Researcher: The target is a Streptomyces LytR/CpsA/Psr regulator C-terminal domain-containing protein.

Target sequence: MNDSGKNDPLPVKSRSQAEQQARELVGSLAGQYSLKVDEKTVDKEFRDCLGKDHERAHDGRFDLSYSVRAKLPGDEHGKALRAMRKKLEASGYKVSGYREDPSDALMDARGGADGLFVSVESYLPPTDLVFSVKTPCFLPPGTPQEQLSAPAPASAPAAVPTASALAAGAPGRFPGNPFG

Starting minibinder sequence: LRERIYRLMKRNFERVRRLVREPVALRELEFLFFRFQRFLRHEEPEDLEALARRYERQFDDLRERIRR

Predicted starting complex, target first:
């Protein structure tokens, strides 16, 4: 195949399965410090994944960004991040951007096998930790994966659209518009 | 103030996003902007400029890493 990974099979999950995956990761981290997440603070954004040349598909492919917070006094944020870092590294995550400052704690991590990004950060002022998760691109169950940017043969078999055609028509959706 | 900061950061995000070709970097950029939007919604007004500077530094750092 001469498509440099653009049309590799996408992992399959429904929107609710992706949300459950994010919730489970956060629950695992929160449990490392016996934190109770405040479910009323959950924010979710589902976005259409684009191809590497910004092609838009119509197969319903998406990624999820998820966040939730838990109350924790700022002087405990560093200790909580240390515990959560140990869990993430034991699970194969690569940690970066790590800071334990009492008023500005931050940890970013990338999952190895599951492809998740996770961030744990202080609010300002530091009265809560905020957990955020970004999933890879998923294809919903039961939908054939659309092929992007395939060459158009001269006799036009049942092939994908040509590179000269703009991939129009997928709605631009930001379901979590942060401002009214 | 929130609206002005949001529009500025969204413009910067969109400008950088158009230059990104590597899928992992694109996801990192989108994740950073998502986190910024969440903090912007919930922070006190006197903290908003500090928040914007913090995330602007993070966007600039990511942009330099992507540049290769």
């Amino acid at each position: 195949m001469n498509d440099s990974g653009k049309n590799d099979p996408l992992p399959v999950k429904s929107r609710s399965q992706a949300e459950q995956q994010a919730r489970e990761l956060v629950g695992s981290l929160a449990g490392q410090y016996s934190l109770k997440v405040d479910e009323k603070t959950v924010d979710k954004e589902f976005r259409d994944c684009l191809g590497k040349d910004h092609e838009r598909a119509h197969d319903g492919r998406f990624d999820l960004s998820y966040s939730v917070r838990a109350k924790l006094p700022g002087d405990e944020h560093g200790k909580a991040l240390r515990a959560m870092r140990k869990k993430l590294e034991a699970s194969g995550y690569k940690v970066s951007g790590y800071r334990e400052d009492p008023s500005d704690a931050l940890m970013d991590a990338r999952g190895g096998a599951d492809g998740l990004f996770v961030s744990v950060e202080s609010y300002l002022p530091p009265t809560d930790l905020v957990f955020s998760v970004k999933t890879p691109c998923f294809l919903p169950p039961g939908t054939p994966q659309e092929q992007l940017s395939a060459p158009a043969p001269a006799s036009a078999p049942a092939a994908v659209p040509t590179a000269s055609a703009l991939a129009a028509g997928a709605p631009g959706r930001f379901p979590g518009n942060p401002f009214g | 103030l929130r609206e002005r900061i949001y529009r500025l950061m969204k413009r910067n995000f969109e400008r950088v996003r158009r230059l990104v070709r590597e899928p992992v970097a694109l996801r990192e950029l989108e994740f950073l902007f998502f986190r910024f939007q969440r903090f912007l919604r919930h922070e006190e007004p006197e903290d908003l400029e500090a928040l914007a500077r913090r995330y602007e530094r993070q966007f600039d750092d990511l942009r330099e890493r992507i540049r290769r």

Modeller: Every structure and outcome here is a computed prediction, with no laboratory measurement behind it.

Researcher: The first trial is R21→E, at a binder loop residue that grazes target K52. Could you check whether it gives the target a stronger partner?

Modeller: No, an equivalent one is predicted. Glutamate also only grazes K52, so charge probably matters little here. The start remains the working design.

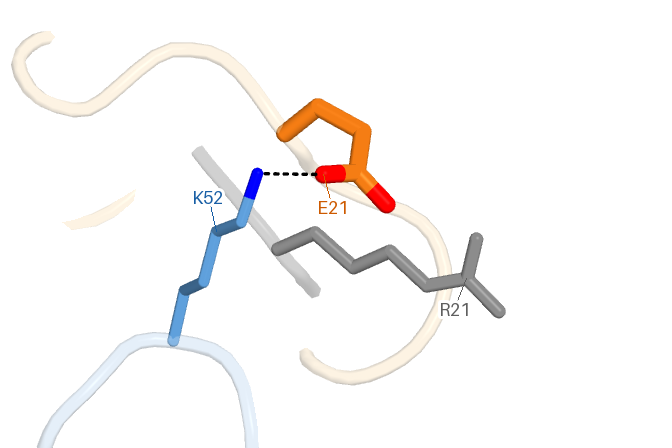
R21→E beside target K52, with the old side chain gray, the new one orange and target residues blue. Throughout, dashed lines are the polar contacts of just the one model drawn; only those that persist from model to model count as bonds in the text.

Researcher: In the binder's second helix, E30 forms a salt bridge with target K134 near the like-charged D63, while L40 has no steady contact. Loop residue E43 rests against target L124. What affinity change is expected from E30→I, L40→F and E43→S together?

Modeller: A large predicted decrease, with no reliable bound arrangement. Losing the salt bridge may contribute, but the three mutations cannot be separated.

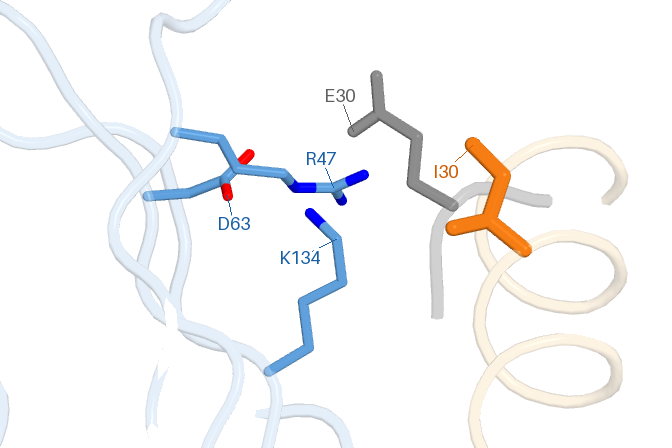
E30→I with target R47, D63 and K134.

Researcher: Binder R18, in the first helix, brushes target H54. F34, in the second, lies against target strand residues E45, S65, Y66 and S67. How would R18→F with F34→M change the interaction?

Modeller: It is predicted to weaken it. The binder shifts, F18 finds no steady contact, and M34 keeps only target S65. Losing the broad ring at 34 is the likelier cause, though it is not isolated.

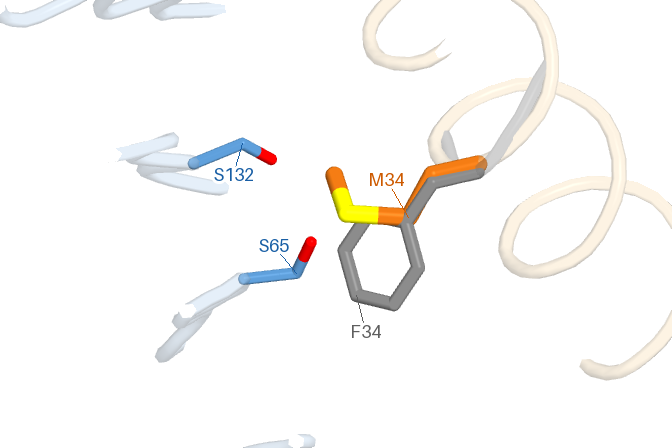
F34→M with target S65 and S132, the old binder overlaid on the new pose.

Researcher: Does F34→R alone, replacing that same ring, bind less well than the working design?

Modeller: Yes, far less well in the prediction, with no dependable pose. A flexible, charged chain probably cannot replace a flat ring against these strands.

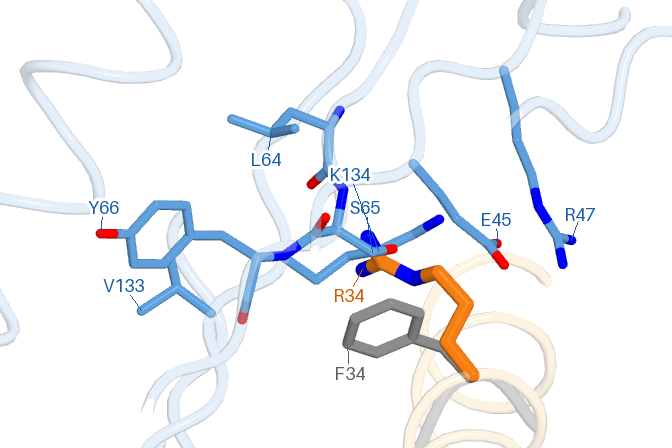
F34→R overlaid on the earlier pose, near target E45, R47, S65 and Y66.

Researcher: Binder R38, in the second helix, hydrogen bonds to target S67 and the T41 backbone, touches V130 and lies near R69. I need something at least as good as the working design. Does R38→V clear that bar?

Modeller: Yes, and it is predicted to surpass it. The binder shifts, and both V38 and F34 meet target D43. Relieving repulsion from target R69 may outweigh the lost hydrogen bonds. V38 joins the working design.

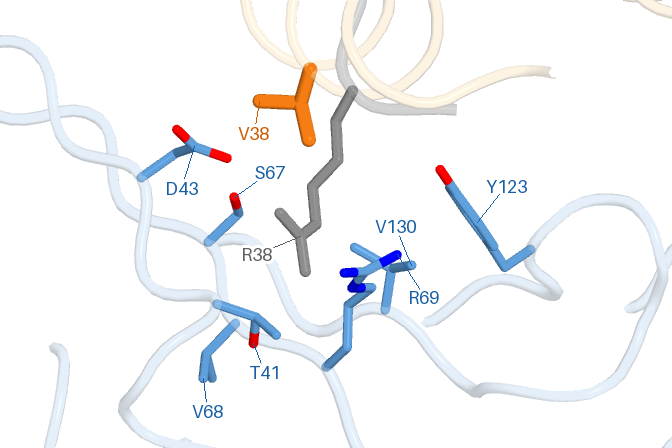
R38→V with target T41, D43, S67, R69 and V130.

Researcher: Binder F34 now covers target D43 as well as E45 and S65 through S67. Does F34→V make a stronger partner?

Modeller: No, a much weaker one is predicted, without a convincing placement. Valine is hydrophobic but probably too short to cover this surface.

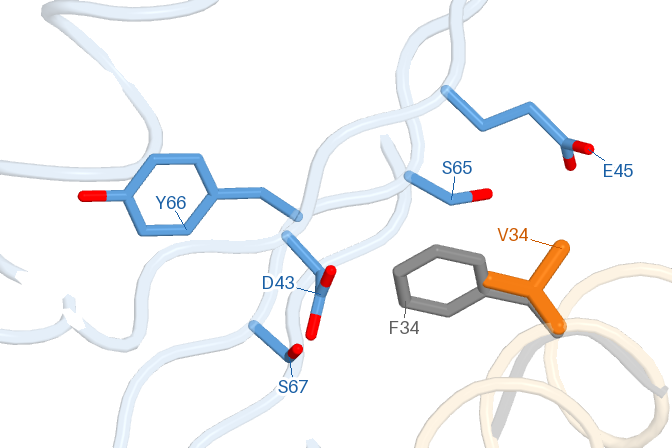
F34→V overlaid on the earlier pose, with target D43, E45 and S65 through S67.

Researcher: Q58, in the binder's third helix, lightly touches target R99, L106 and E121. What is the expected affinity change for Q58→F?

Modeller: A large computed decrease, and the pose becomes uncertain. Those light contacts don't explain so large an effect, though a bulky ring might crowd this partly charged spot.

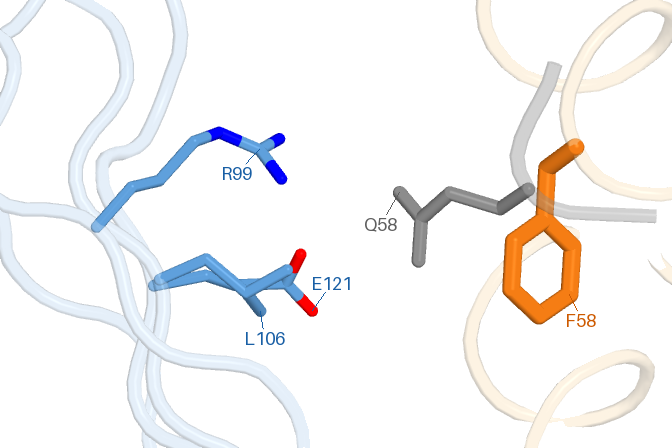
Q58→F overlaid on the earlier pose, with target R99, L106 and E121.

Researcher: R27, in the binder's second helix, hydrogen bonds to the target's G115 backbone and leans on F117 and P136. How would R27→W change the interaction?

Modeller: The prediction is that it weakens it. Tryptophan contacts target F117, K134 and T135, bonding to the T135 backbone. But the binder shifts, separating its E28 from target F117 and its F31 from target V118. Accommodating the ring may disturb its neighbours.

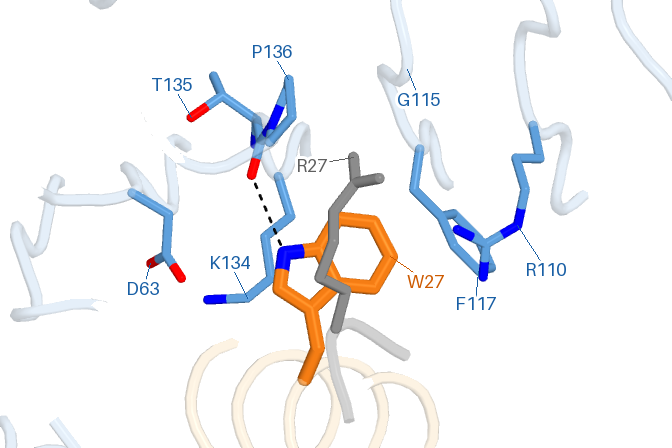
R27→W with target G115, F117, K134, T135 and P136.

Researcher: Next, R27→E replaces that same arginine, alongside R54→L and Y55→R in the third helix. Binder R54 pairs with target D104 and E121 and bonds to the S122 backbone, while Y55 hydrogen bonds to target E121. Does this variant bind less well?

Modeller: Yes, far less well by prediction, and no trustworthy pose emerges. Several polar links are at stake together, so no single mutation takes the blame.

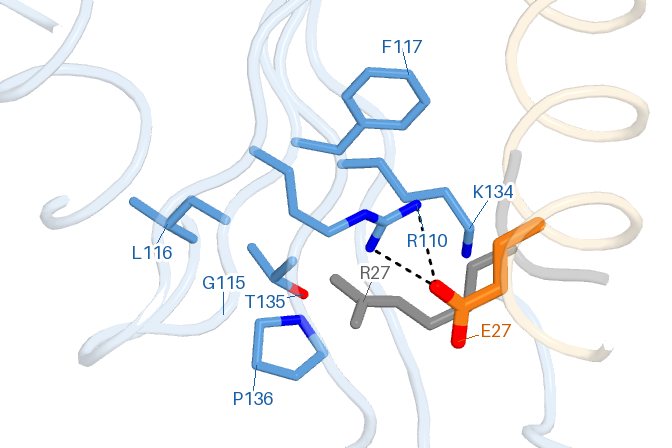
R27→E with target R110, G115, F117 and P136.

Researcher: F31, in the binder's second helix, spans target F117 through S119 and S132 through K134. Binder E43 touches target L124, and third-helix R63 has no steady contact. Does combining F31→L, E43→D and R63→E at least match the working design?

Modeller: No, it is predicted to fall far short, with no reliable placement. Losing a ring that spans two strands is a plausible cause, but unproven.

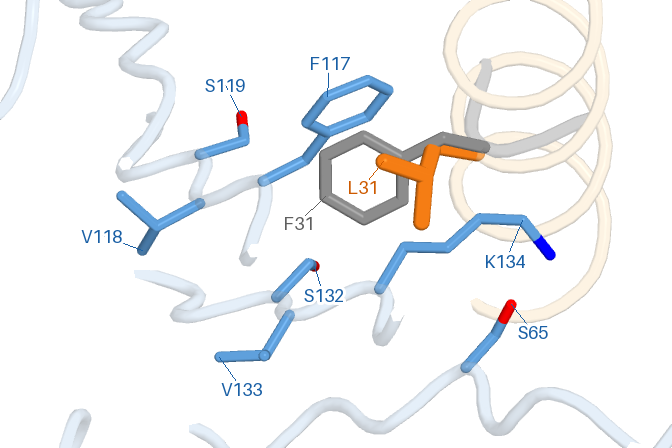
F31→L overlaid on the earlier pose, with target F117, S119, S132 and K134.

Researcher: F39, in the binder's second helix, sits against target E121, S122, Y123 and V130. Could you check whether F39→Q, with R63→E away from the interface, gives a stronger partner?

Modeller: Yes, a stronger one is predicted. Q39 keeps target Y123 and hydrogen bonds to the L124 backbone, while E63 makes no steady contact. An amide may suit this strand's end, though its effect is not isolated. Both mutations are kept.

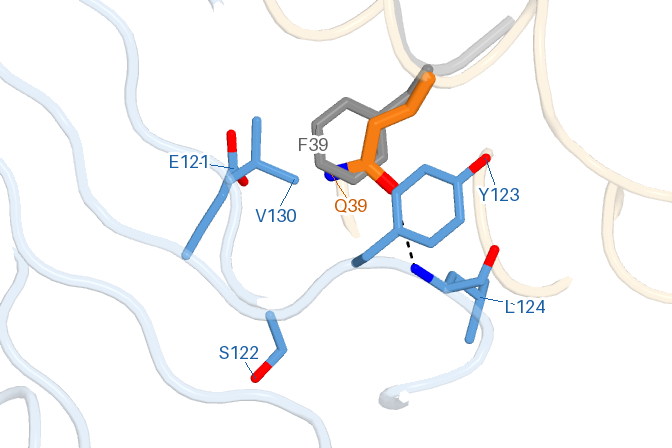
F39→Q with target E121 through L124 and V130.

Researcher: A50, in the binder's third helix, just reaches target L124. What affinity change is expected for A50→L?

Modeller: None to speak of is predicted. Leucine settles against L124, but binder R54 loses its bond to the target's S122 backbone, perhaps offsetting the gain. A50 stays.

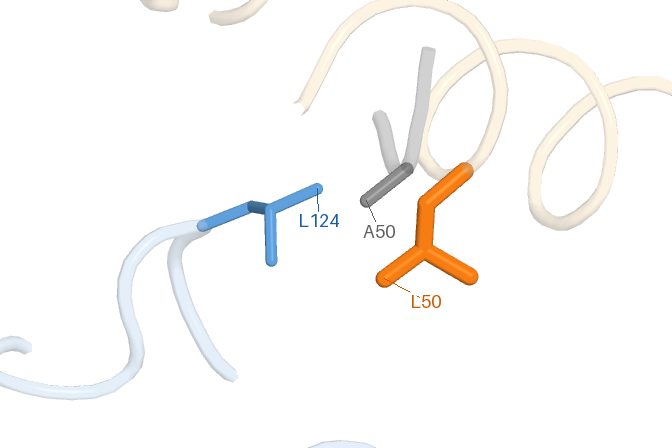
A50→L beside target L124.

Researcher: Binder E30 now forms salt bridges with target R47 and K134, still near D63. How would E30→W change the interaction?

Modeller: As modelled, it likely wouldn't. Tryptophan lies against target R47, and that packing, with less repulsion from D63, may compensate for the lost bridges. E30 stays.

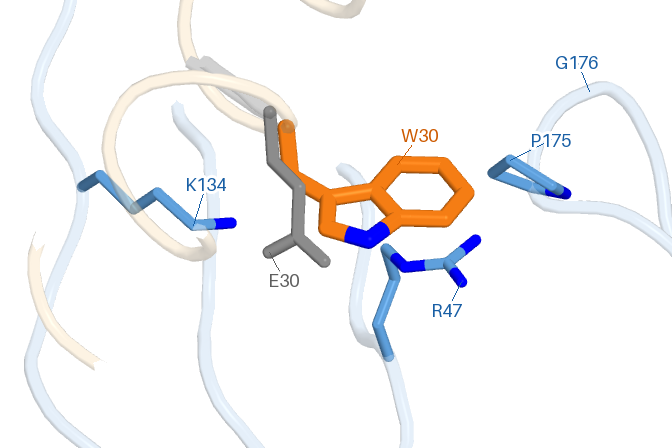
E30→W with target R47 and K134.

Researcher: H42, ending the binder's second helix, hydrogen bonds to target D43 and touches Y123. Does the H42→F variant bind less well?

Modeller: Yes, predicted binding is weaker. Phenylalanine keeps Y123 but cannot make the hydrogen bond, and binder Q39 trades its bond to target L124 for one to E121. A polar ring seems preferable here.

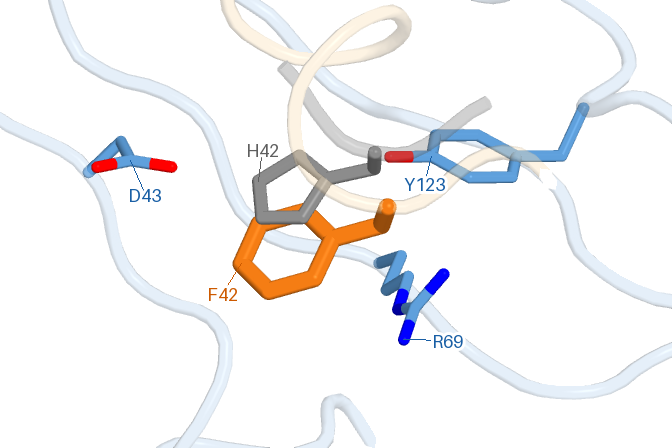
H42→F with target D43, R69 and Y123.

Researcher: Binder E30 pairs with target R47 and K134, A50 skims target L124, and Y55 bonds to target E121. Is a variant with E30→F, A50→L and Y55→N at least as good as the working design?

Modeller: No, its predicted binding falls far short. It docks differently: F30 grazes target Y123, binder L50 meets the target's own L50, and N55 has no steady partner. Since A50→L and another aromatic at 30 are each tolerated, suspicion falls on losing Y55, without proof.

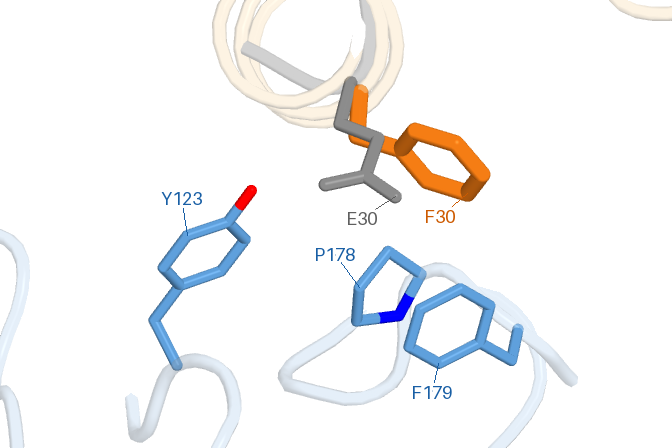
E30→F with target Y123, P178 and F179, the old binder overlaid on the new pose.

Researcher: E28, in the binder's second helix, rests on target F117. Does E28→V give the target a stronger partner?

Modeller: No, a far weaker one is predicted. The binder adopts another pose, where V28 has no lasting contact. Valine's short reach and poorer fit in helices may both matter.

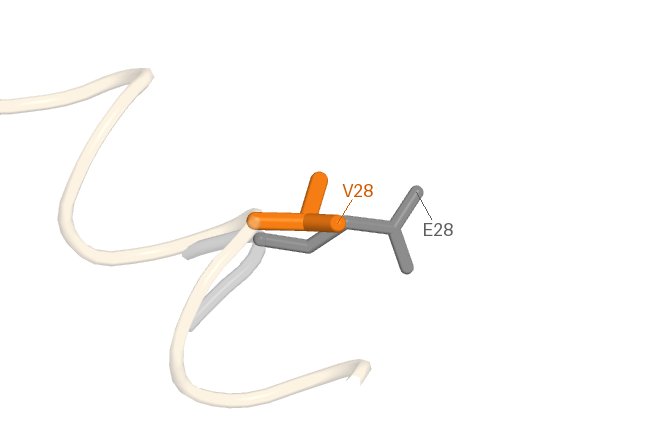
E28→V, with the old binder overlaid on the new pose and no target residue close enough to draw.

Researcher: Binder loop residue E43 now touches target L124 and bonds to its backbone. What is the expected affinity change for E43→V?

Modeller: A predicted increase, so V43 enters the working design. Valine only brushes L124, and the contacts don't explain the gain.

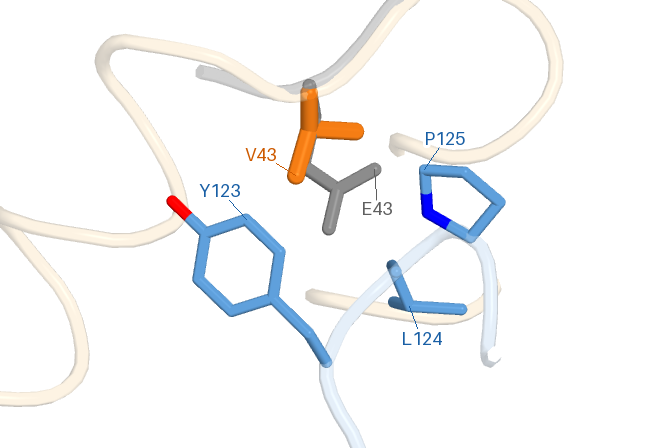
E43→V with target Y123, L124 and P125.

Researcher: Binder L1, at the chain's tip, has no steady contact, and F34 covers target E45 and S65 through S67. Binder R54 pairs with target D104, touches L124 and bonds to the S103 and S122 backbones. How would L1→M, F34→Y and R54→V change the interaction?

Modeller: They are predicted to strengthen it, and all are kept. Y34 retains the ring's packing and adds hydrogen bonds to target D43 and S67, both side chain and backbone. V54 touches target D104, and M1 has no steady partner. Binder R57 also gains a salt bridge to target D101, and Q58 a hydrogen bond to target E121. Tyrosine's hydroxyl plausibly helps, but the credit belongs to the combination.

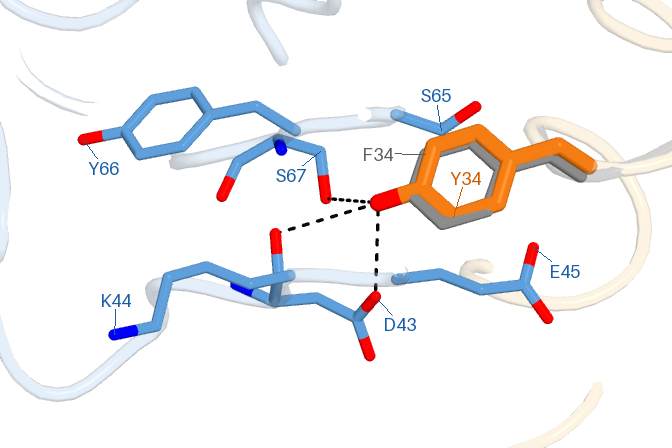
F34→Y with target D43, E45, S65, Y66 and S67.

Researcher: Which design is best overall?

Modeller: The one carrying L1→M, F34→Y, R38→V, F39→Q, E43→V, R54→V and R63→E. It is predicted to bind far better than the start, with a confidently modelled interface.

Final sequence: MRERIYRLMKRNFERVRRLVREPVALRELEFLFYRFQVQLRHVEPEDLEALARVYERQFDDLEERIRR

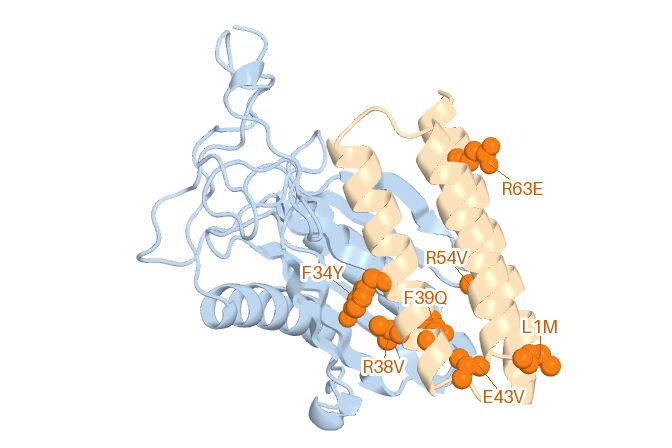
The final complex, with the target pale blue, the binder pale orange and side chains that differ from the start as orange spheres.

Researcher: What does this target want from a binder?

Modeller: The predictions favor a helix laying two aromatic rings across the target's strands: F31 over target F117 and S132, and Y34 between target D43 and S67. The evidence is firmer at 34, where valine and arginine each fare badly alone.

Around those rings, they favor polar side chains with specific partners: binder R27 to the target's G115 backbone, R35 to target D108 and E121, Q39 to the target's S122 and L124 backbones, and Y55 and Q58 to target E121. They also favor keeping binder E28 against target F117, and valine at binder positions 38 and 43.

They argue against tryptophan at binder position 27, valine at 28, phenylalanine at 42 or 58, and arginine at 38 beside target R69. Binder positions 21, 30 and 50 tolerate the single mutations tried, without predicted gain.